# Fitting a minibinder to a DUF3368 domain-containing protein

Target, a DUF3368 domain-containing protein from Anaerolineae: MSVIANTTIISNFASLGTLNLLRLCWPTLHISEQVFTEIQTGLEQGYTFYAGIERILFPLAEDGWLKLTSMQTEAERVQYGKQLGKLHHGEASCLAIAHERNWMFLTDDKAARAAGKRLGIPISGTLGSLVRLIKQEQLAFDDAEKMLKKLMANGYYAPVNSLSELDF

Starting binder, 84 residues: DDDDEEAIEMVENFAENFDDDDDDDDAVEKLAKKAFKFLGSLESFEKFLRKFARKVFSKPAGSKDSKKLRKLARKLAILSVRMQ

The target site comprised a helical face bearing Glu33, Phe36, Gln40 and Glu44, nearby Glu54, a loop from Leu57 to Glu62, and a short strand and loop from Leu68 to Gln72. The binder met it with helices 3 and 4.

Nothing was assayed: all structures and effects on binding were predicted by a model. Each trial altered the best design so far, the incumbent, and changes were carried forward only where stated. Changed residues belong to the binder, and their contact partners to the target.

## The paired helices and their margins

Trial 1 made Ala77Gln in helix 4, where the alanine rested against Leu60. Under this change, predicted affinity fell sharply. No reliable bound arrangement emerged, so new contacts could not be read. A longer, polar side chain was probably hard to accommodate against a hydrophobic loop.

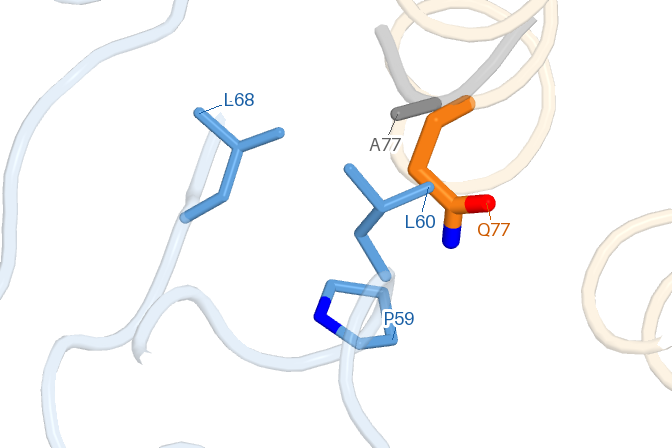
Ala77Gln near target Pro59, Leu60 and Leu68, with the old side chain gray, the new one orange and target residues blue. In every panel, a dashed line is a polar contact in that particular model; the text follows the consensus of the predictions, so the two can differ.

Trial 2 combined Arg74Asn + Ile78Tyr + Arg82Asn in helix 4. Arg74 had lain against Phe36 and Gln40 and formed a salt bridge with Glu54, Ile78 had touched Glu33 and Phe36, and Arg82 had paired with Glu33. Carrying these changes, the modelled complex appeared far less stable than the incumbent. Its geometry was uncertain. Lost charge pairing or the bulkier tyrosine could have been responsible.

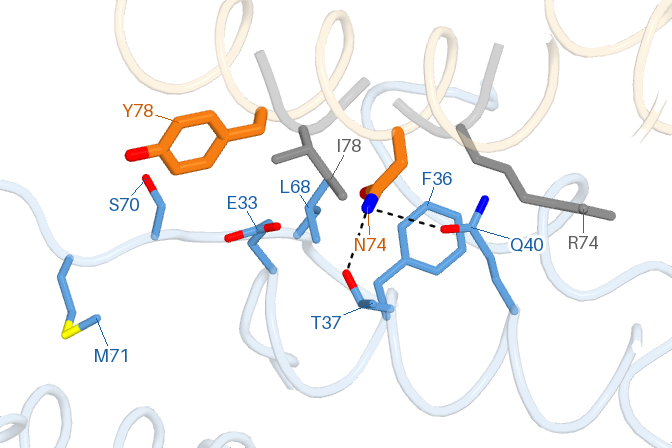
Ile78Tyr and Arg74Asn near target Glu33, Phe36, Thr37 and Gln40.

Trial 3 tested Ala53Leu in helix 3, at another alanine contacting Leu60. Introduced into this binder, it was a setback for predicted binding. The leucine only grazed Pro59 and Leu60, and binder Leu49 lost Leu60, although binder Arg54 gained a salt bridge with Glu62. The extra bulk seemingly held the helix off the loop.

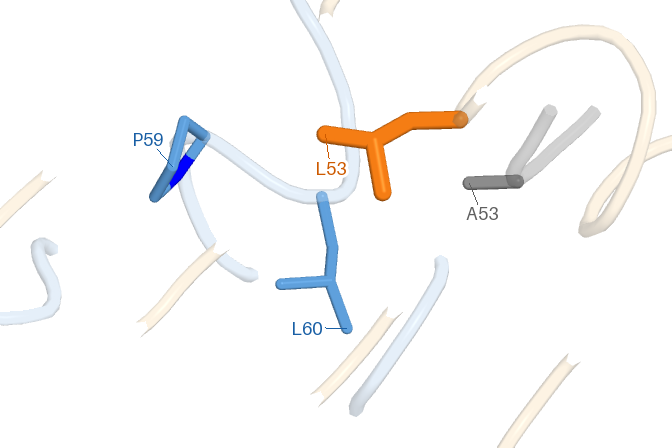
Ala53Leu beside target Pro59 and Leu60.

Trial 4 made Phe57Tyr at a helix 3 ring lying against Glu54. Computed affinity held steady. Tyrosine kept that contact, while binder Arg50 gained Leu60 and Ala61 and binder Ala53 lost Leu60. The added hydroxyl apparently offered little.

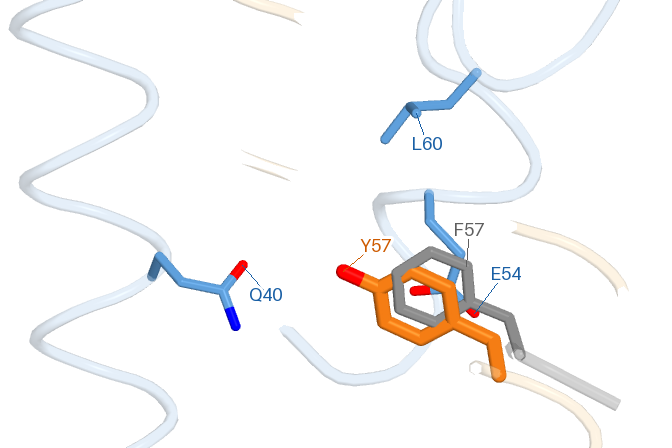
Phe57Tyr with target Gln40, Glu54 and Leu60.

Trial 5, Lys71His, replaced a helix 4 lysine that formed a salt bridge with Glu44. The modelled complex appeared about as stable as the incumbent. Histidine found no lasting partner, suggesting that the bridge had contributed little, as is common when water competes for both charges.

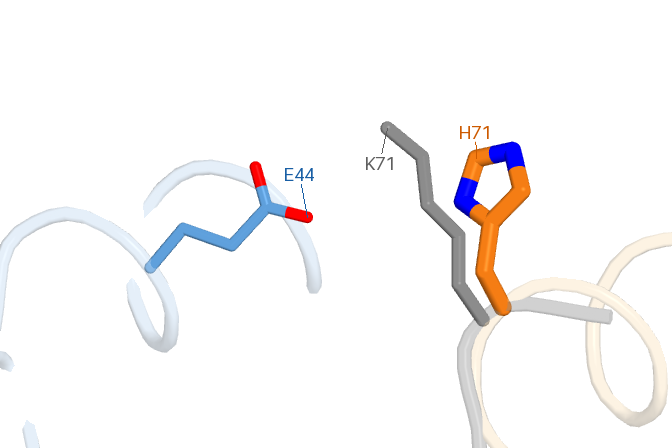
Lys71His opposite target Glu44.

## Around the Pro59–Leu60 loop

Trial 6 introduced Ala73Val in helix 4, where the alanine scarcely reached Leu60. This was an improvement for predicted binding, and the design became the incumbent. Valine packed against Leu60, probably filling a small hydrophobic gap. Helix 3 also adjusted: Glu46 met the target's Pro59 and Arg50 its Leu60 and Ala61, while Ala53 lost its contact.

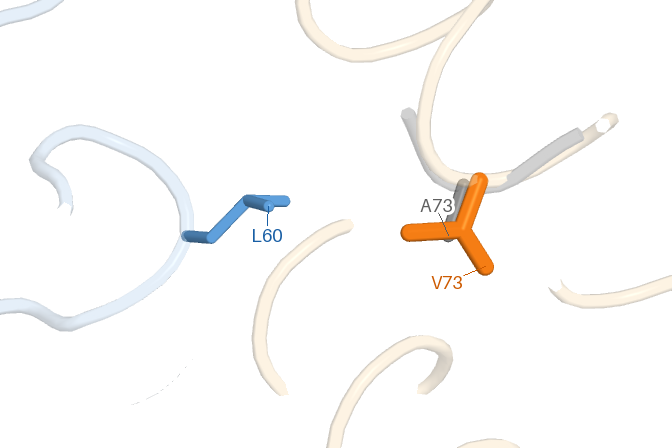
Ala73Val beside target Leu60.

Trial 7 combined Arg50His + Phe57Leu + Ala77Gly. Arg50, in helix 3, had spanned Leu60, Ala61 and Glu62; Phe57 had touched Glu54, and Ala77 Leu60. Under these changes, predicted affinity stayed about level. His50 hydrogen-bonded to Glu62, including its backbone, whereas Leu57 and Gly77 made only glancing contacts. Binder Arg74 recovered its bridge to Glu54, but binder Arg70 approached the like-charged Arg55. Gains and losses may have cancelled.

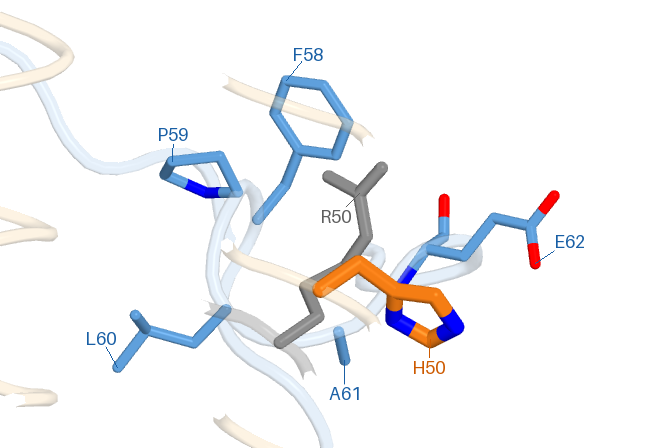
Arg50His along the target loop from Phe58 to Glu62.

Trial 8 made Leu49Tyr at a helix 3 leucine contacting Leu60. The modelled complex appeared less stable than the incumbent. Tyrosine reached both Pro59 and Leu60, and binder Arg50 hydrogen-bonded to the Pro59 backbone, but binder Glu46 lost Pro59 and Arg50 lost Ala61. The larger ring may have disturbed its neighbours' fit.

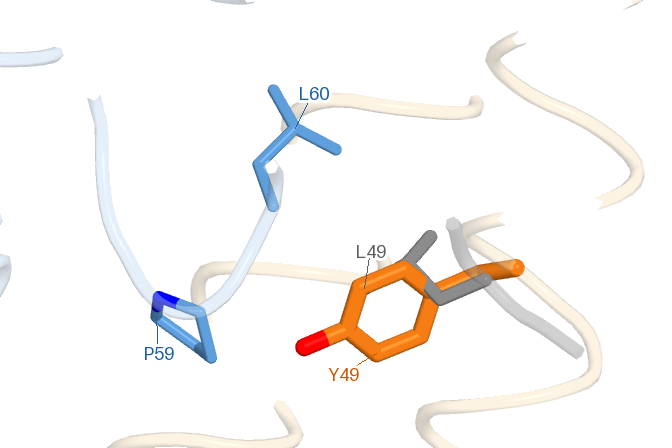
Leu49Tyr against target Pro59 and Leu60.

Trial 9 combined Phe36Glu + Val73Ala + Ala77Leu. The binder's own Phe36, in helix 2, had no lasting target contact, while Val73 and Ala77 both touched Leu60. Together they were a large setback for predicted binding. Glu36 and Ala73 stayed clear of the target. Leu77 reached target Phe36, Pro59, Leu60 and Leu68, yet binder Leu49 lost Leu60 and binder Ile78 lost target Phe36. Crowding at position 77 would agree with trial 1, though losing the valine or disturbing the binder's fold could also have mattered.

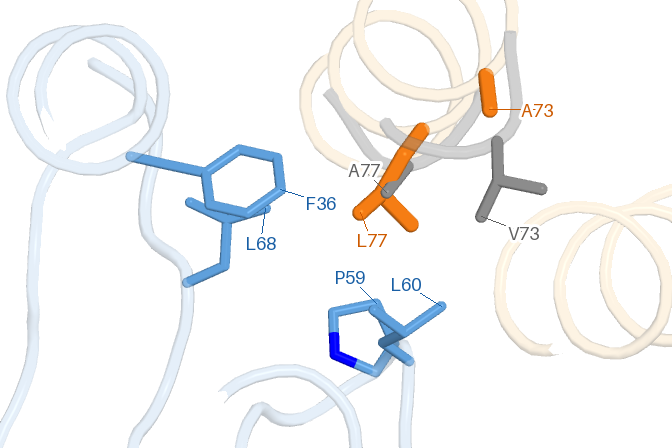
Ala77Leu and Val73Ala near target Phe36, Pro59, Leu60 and Leu68.

## Opposite Glu33 and Glu62

Trial 10 tested Ile78Arg, replacing the isoleucine that lay against Glu33 and Phe36. Under this change, predicted affinity went down. Arginine formed a salt bridge with Glu33 but gave up Phe36. The charge pair apparently could not repay the loss of hydrophobic packing.

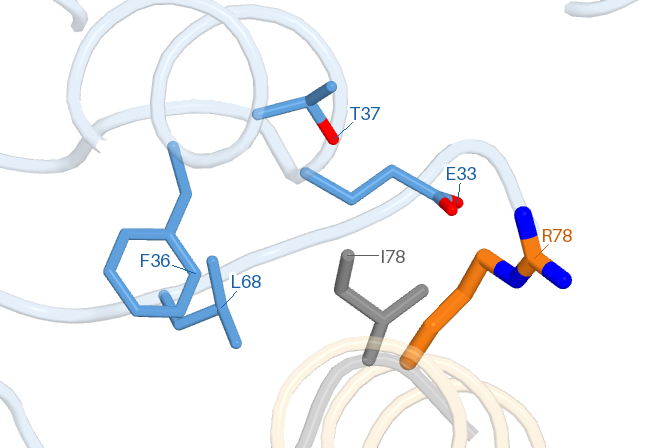
Ile78Arg near target Glu33, Phe36, Thr37 and Leu68.

Trial 11 made Arg50Ser, at the arginine spanning Leu60 to Glu62. Carrying it, the modelled complex appeared more stable than the incumbent, which it replaced. Serine kept Ala61 and Glu62. Binder Glu46, Leu49 and Ala53 gained Phe58, Pro59 and Leu60 respectively, although binder Val81 lost Pro59. The short side chain probably let helix 3 settle closer to the loop.

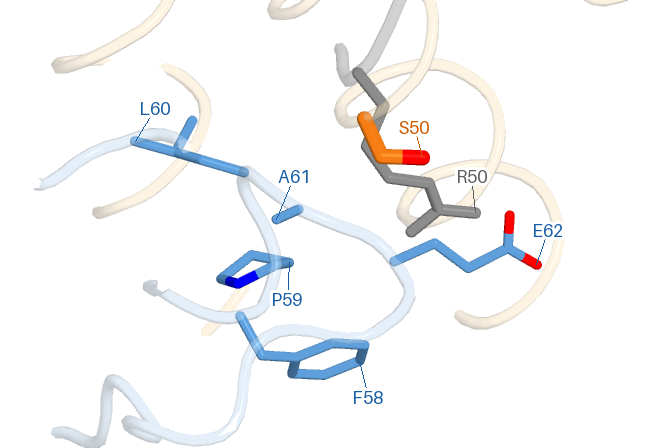
Arg50Ser along the target loop from Phe58 to Glu62.

Trial 12 combined Lys47Arg + Ser50Leu + Arg82Glu. Lys47, in helix 3, had brushed Glu62, Ser50 had touched Ala61 and Glu62, and Arg82 had paired with Glu33. The combination was a setback for predicted binding. Arg47 had no stable partner, Leu50 spread from Phe58 to Glu62, and Glu82 sat close to Glu33. Repulsion between these glutamates was a plausible cause, though it could not be separated from the added bulk at position 50.

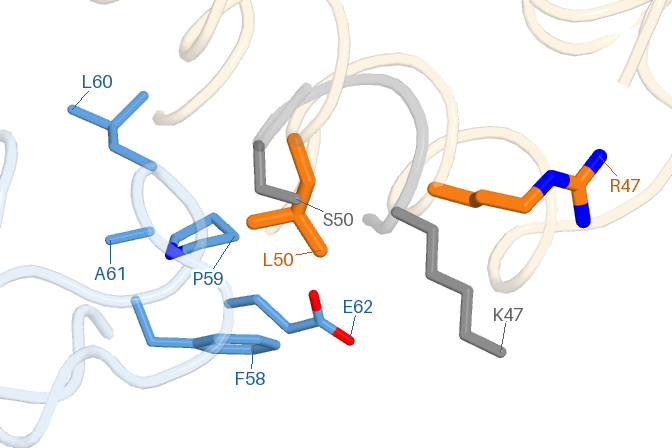
Ser50Leu and Lys47Arg near target Phe58 to Glu62.

Trial 13 made Lys47Leu alone, again at the lysine that just reached Glu62. Computed affinity was essentially unchanged. Leucine lay against Glu62, but a hydrocarbon beside a charged loop residue presumably had little to gain.

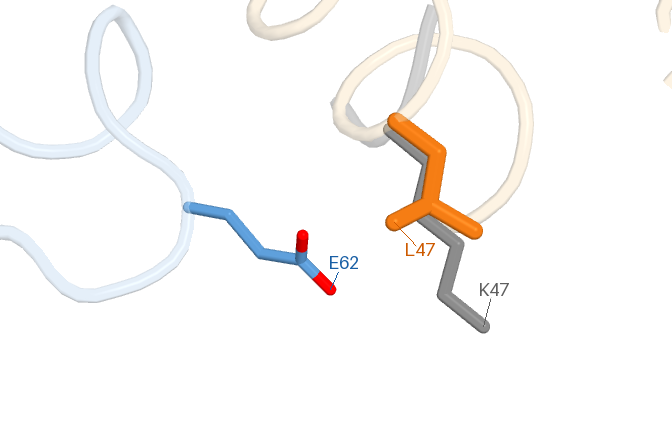
Lys47Leu beside target Glu62.

Trial 14, Ile78Glu, returned to the isoleucine contacting Glu33 and Phe36. The modelled complex appeared much less stable than the incumbent. Glutamate lost Phe36 and placed a negative charge beside Glu33, and binder Ser50 came away from Ala61 and Glu62. Both charged replacements had thus lost the aromatic contact, and repulsion probably made this one the costlier.

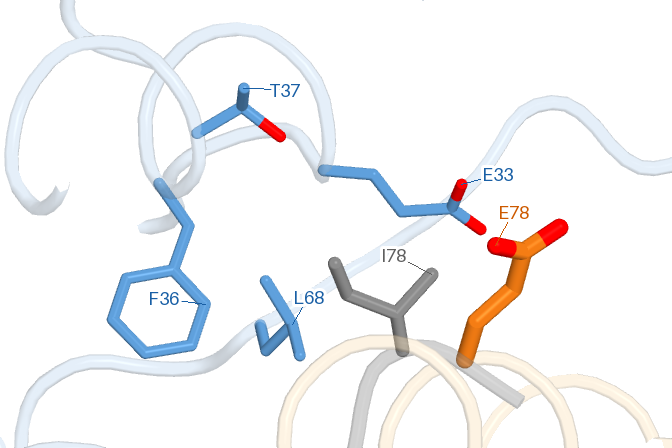
Ile78Glu near target Glu33, Phe36, Thr37 and Leu68.

## From the Leu68 strand across to the helical face

Trial 15 combined Leu49Ala + Phe57Leu + Val81Tyr. Leu49 had touched Pro59 and Leu60, and Phe57 Glu54. Val81, in helix 4, had packed against Leu68 and Thr69, with backbone hydrogen bonds to Ser70 and Gln72. These changes were a major setback for predicted binding. The model could not place the binder with confidence. Since Phe57Leu had been tolerated in trial 7, albeit with different companions, suspicion fell on lost packing at position 49 or crowding at 81.

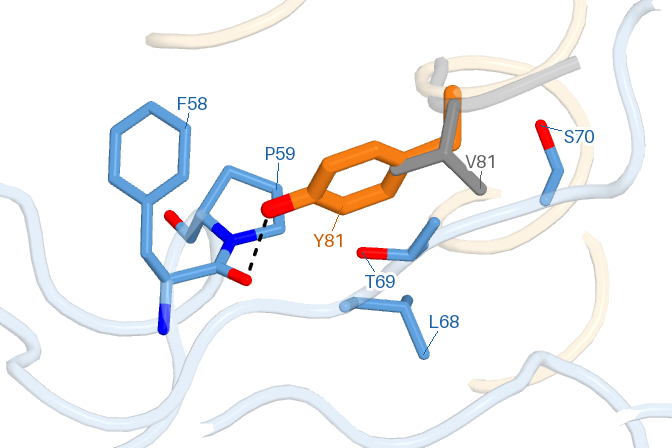
Val81Tyr near target Phe58, Pro59, Leu68, Thr69 and Ser70.

Trial 16 made Ser80Thr in helix 4, where the serine skimmed Pro59. Under this change, predicted affinity held steady. Threonine and binder Val81 both met Pro59, while binder Glu46 lost it, apparently an even exchange.

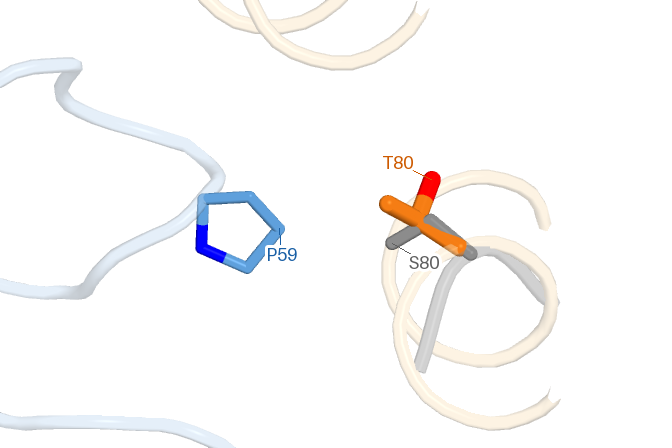
Ser80Thr beside target Pro59.

Trial 17 combined Ala53Ser + Lys64Glu + Arg74Trp. Ala53 had touched Leu60, Lys64 in helix 4 had no lasting partner, and Arg74 had lain against Phe36 and Gln40, hydrogen-bonding to the latter. Carrying these changes, the modelled complex appeared more stable than the incumbent, and all three were kept.

Trp74 packed against Phe36, Ile39, Gln40, Leu43, Leu57 and Leu60, a largely hydrophobic surface suited to a broad indole ring. Ser53 kept its Leu60 contact and hydrogen-bonded to that residue's backbone, while Glu64 remained unengaged. Binder Ser50 also bonded to the Glu62 backbone, and binder Ala77 gained Phe36 and Pro59. Both the burial and the hydrogen bonds could have helped, but no change was tested alone.

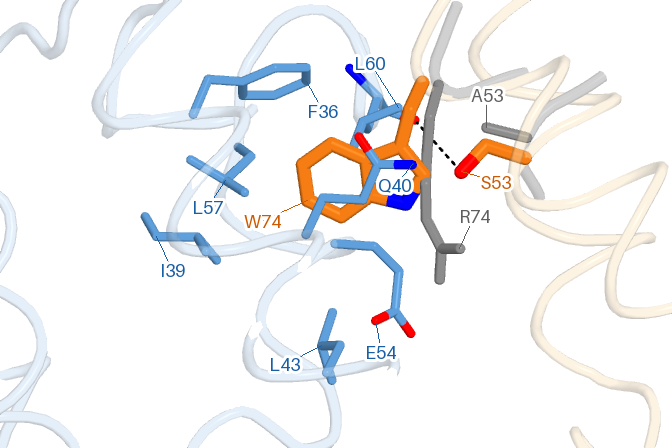
Arg74Trp and Ala53Ser among target Phe36, Ile39, Gln40, Leu43, Leu57 and Leu60.

Trial 18 made Lys71Arg, at a lysine that by then only brushed Gln40 and Glu44. Introduced into this binder, it was neutral for predicted binding. Arginine formed a salt bridge with Glu44, which, as in trial 5, seemed to matter little.

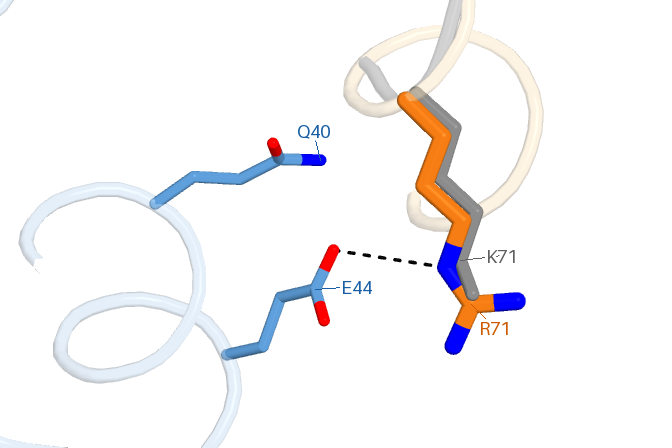
Lys71Arg near target Gln40 and Glu44.

## What the target wants from a binder

The best design came from trial 17 and carried Arg50Ser + Ala53Ser + Lys64Glu + Ala73Val + Arg74Trp. It was predicted to bind far better than the starting design, with a confidently modelled interface.

Final binder: DDDDEEAIEMVENFAENFDDDDDDDDAVEKLAKKAFKFLGSLESFEKFLSKFSRKVFSKPAGSEDSKKLRKLVWKLAILSVRMQ

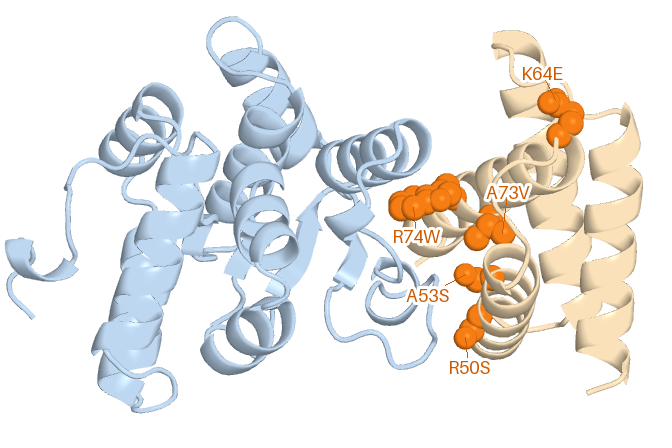
The final complex, with the target pale blue, the binder pale orange and side chains that differ from the start as orange spheres.

The predictions favored hydrophobic packing across target Phe36, Pro59, Leu60 and Leu68. On binder helix 4, this meant a broad aromatic at position 74 (tested only in combination), a small residue at 77, and branched aliphatic residues at 78 and 81. Valine at 73 helped when introduced, although it was not among the main contacts of the final model. Arg82 supplied a complementary charge for target Glu33.

On binder helix 3, the predictions favored a close approach to the loop, with leucine at 49 and small residues at 50 and 53, where serines could hydrogen-bond to the target backbone. Binder Glu46 and Phe57 flanked these, against target Phe58 and Glu54. Positions 47, 57, 71 and 80 tolerated the single changes tried.

The predictions disfavored added bulk at binder positions 49, 53 and 77, either charge at 78, and acidic groups beside target Glu33. An extra salt bridge or a wider contact brought no computed benefit when it came at the expense of close packing.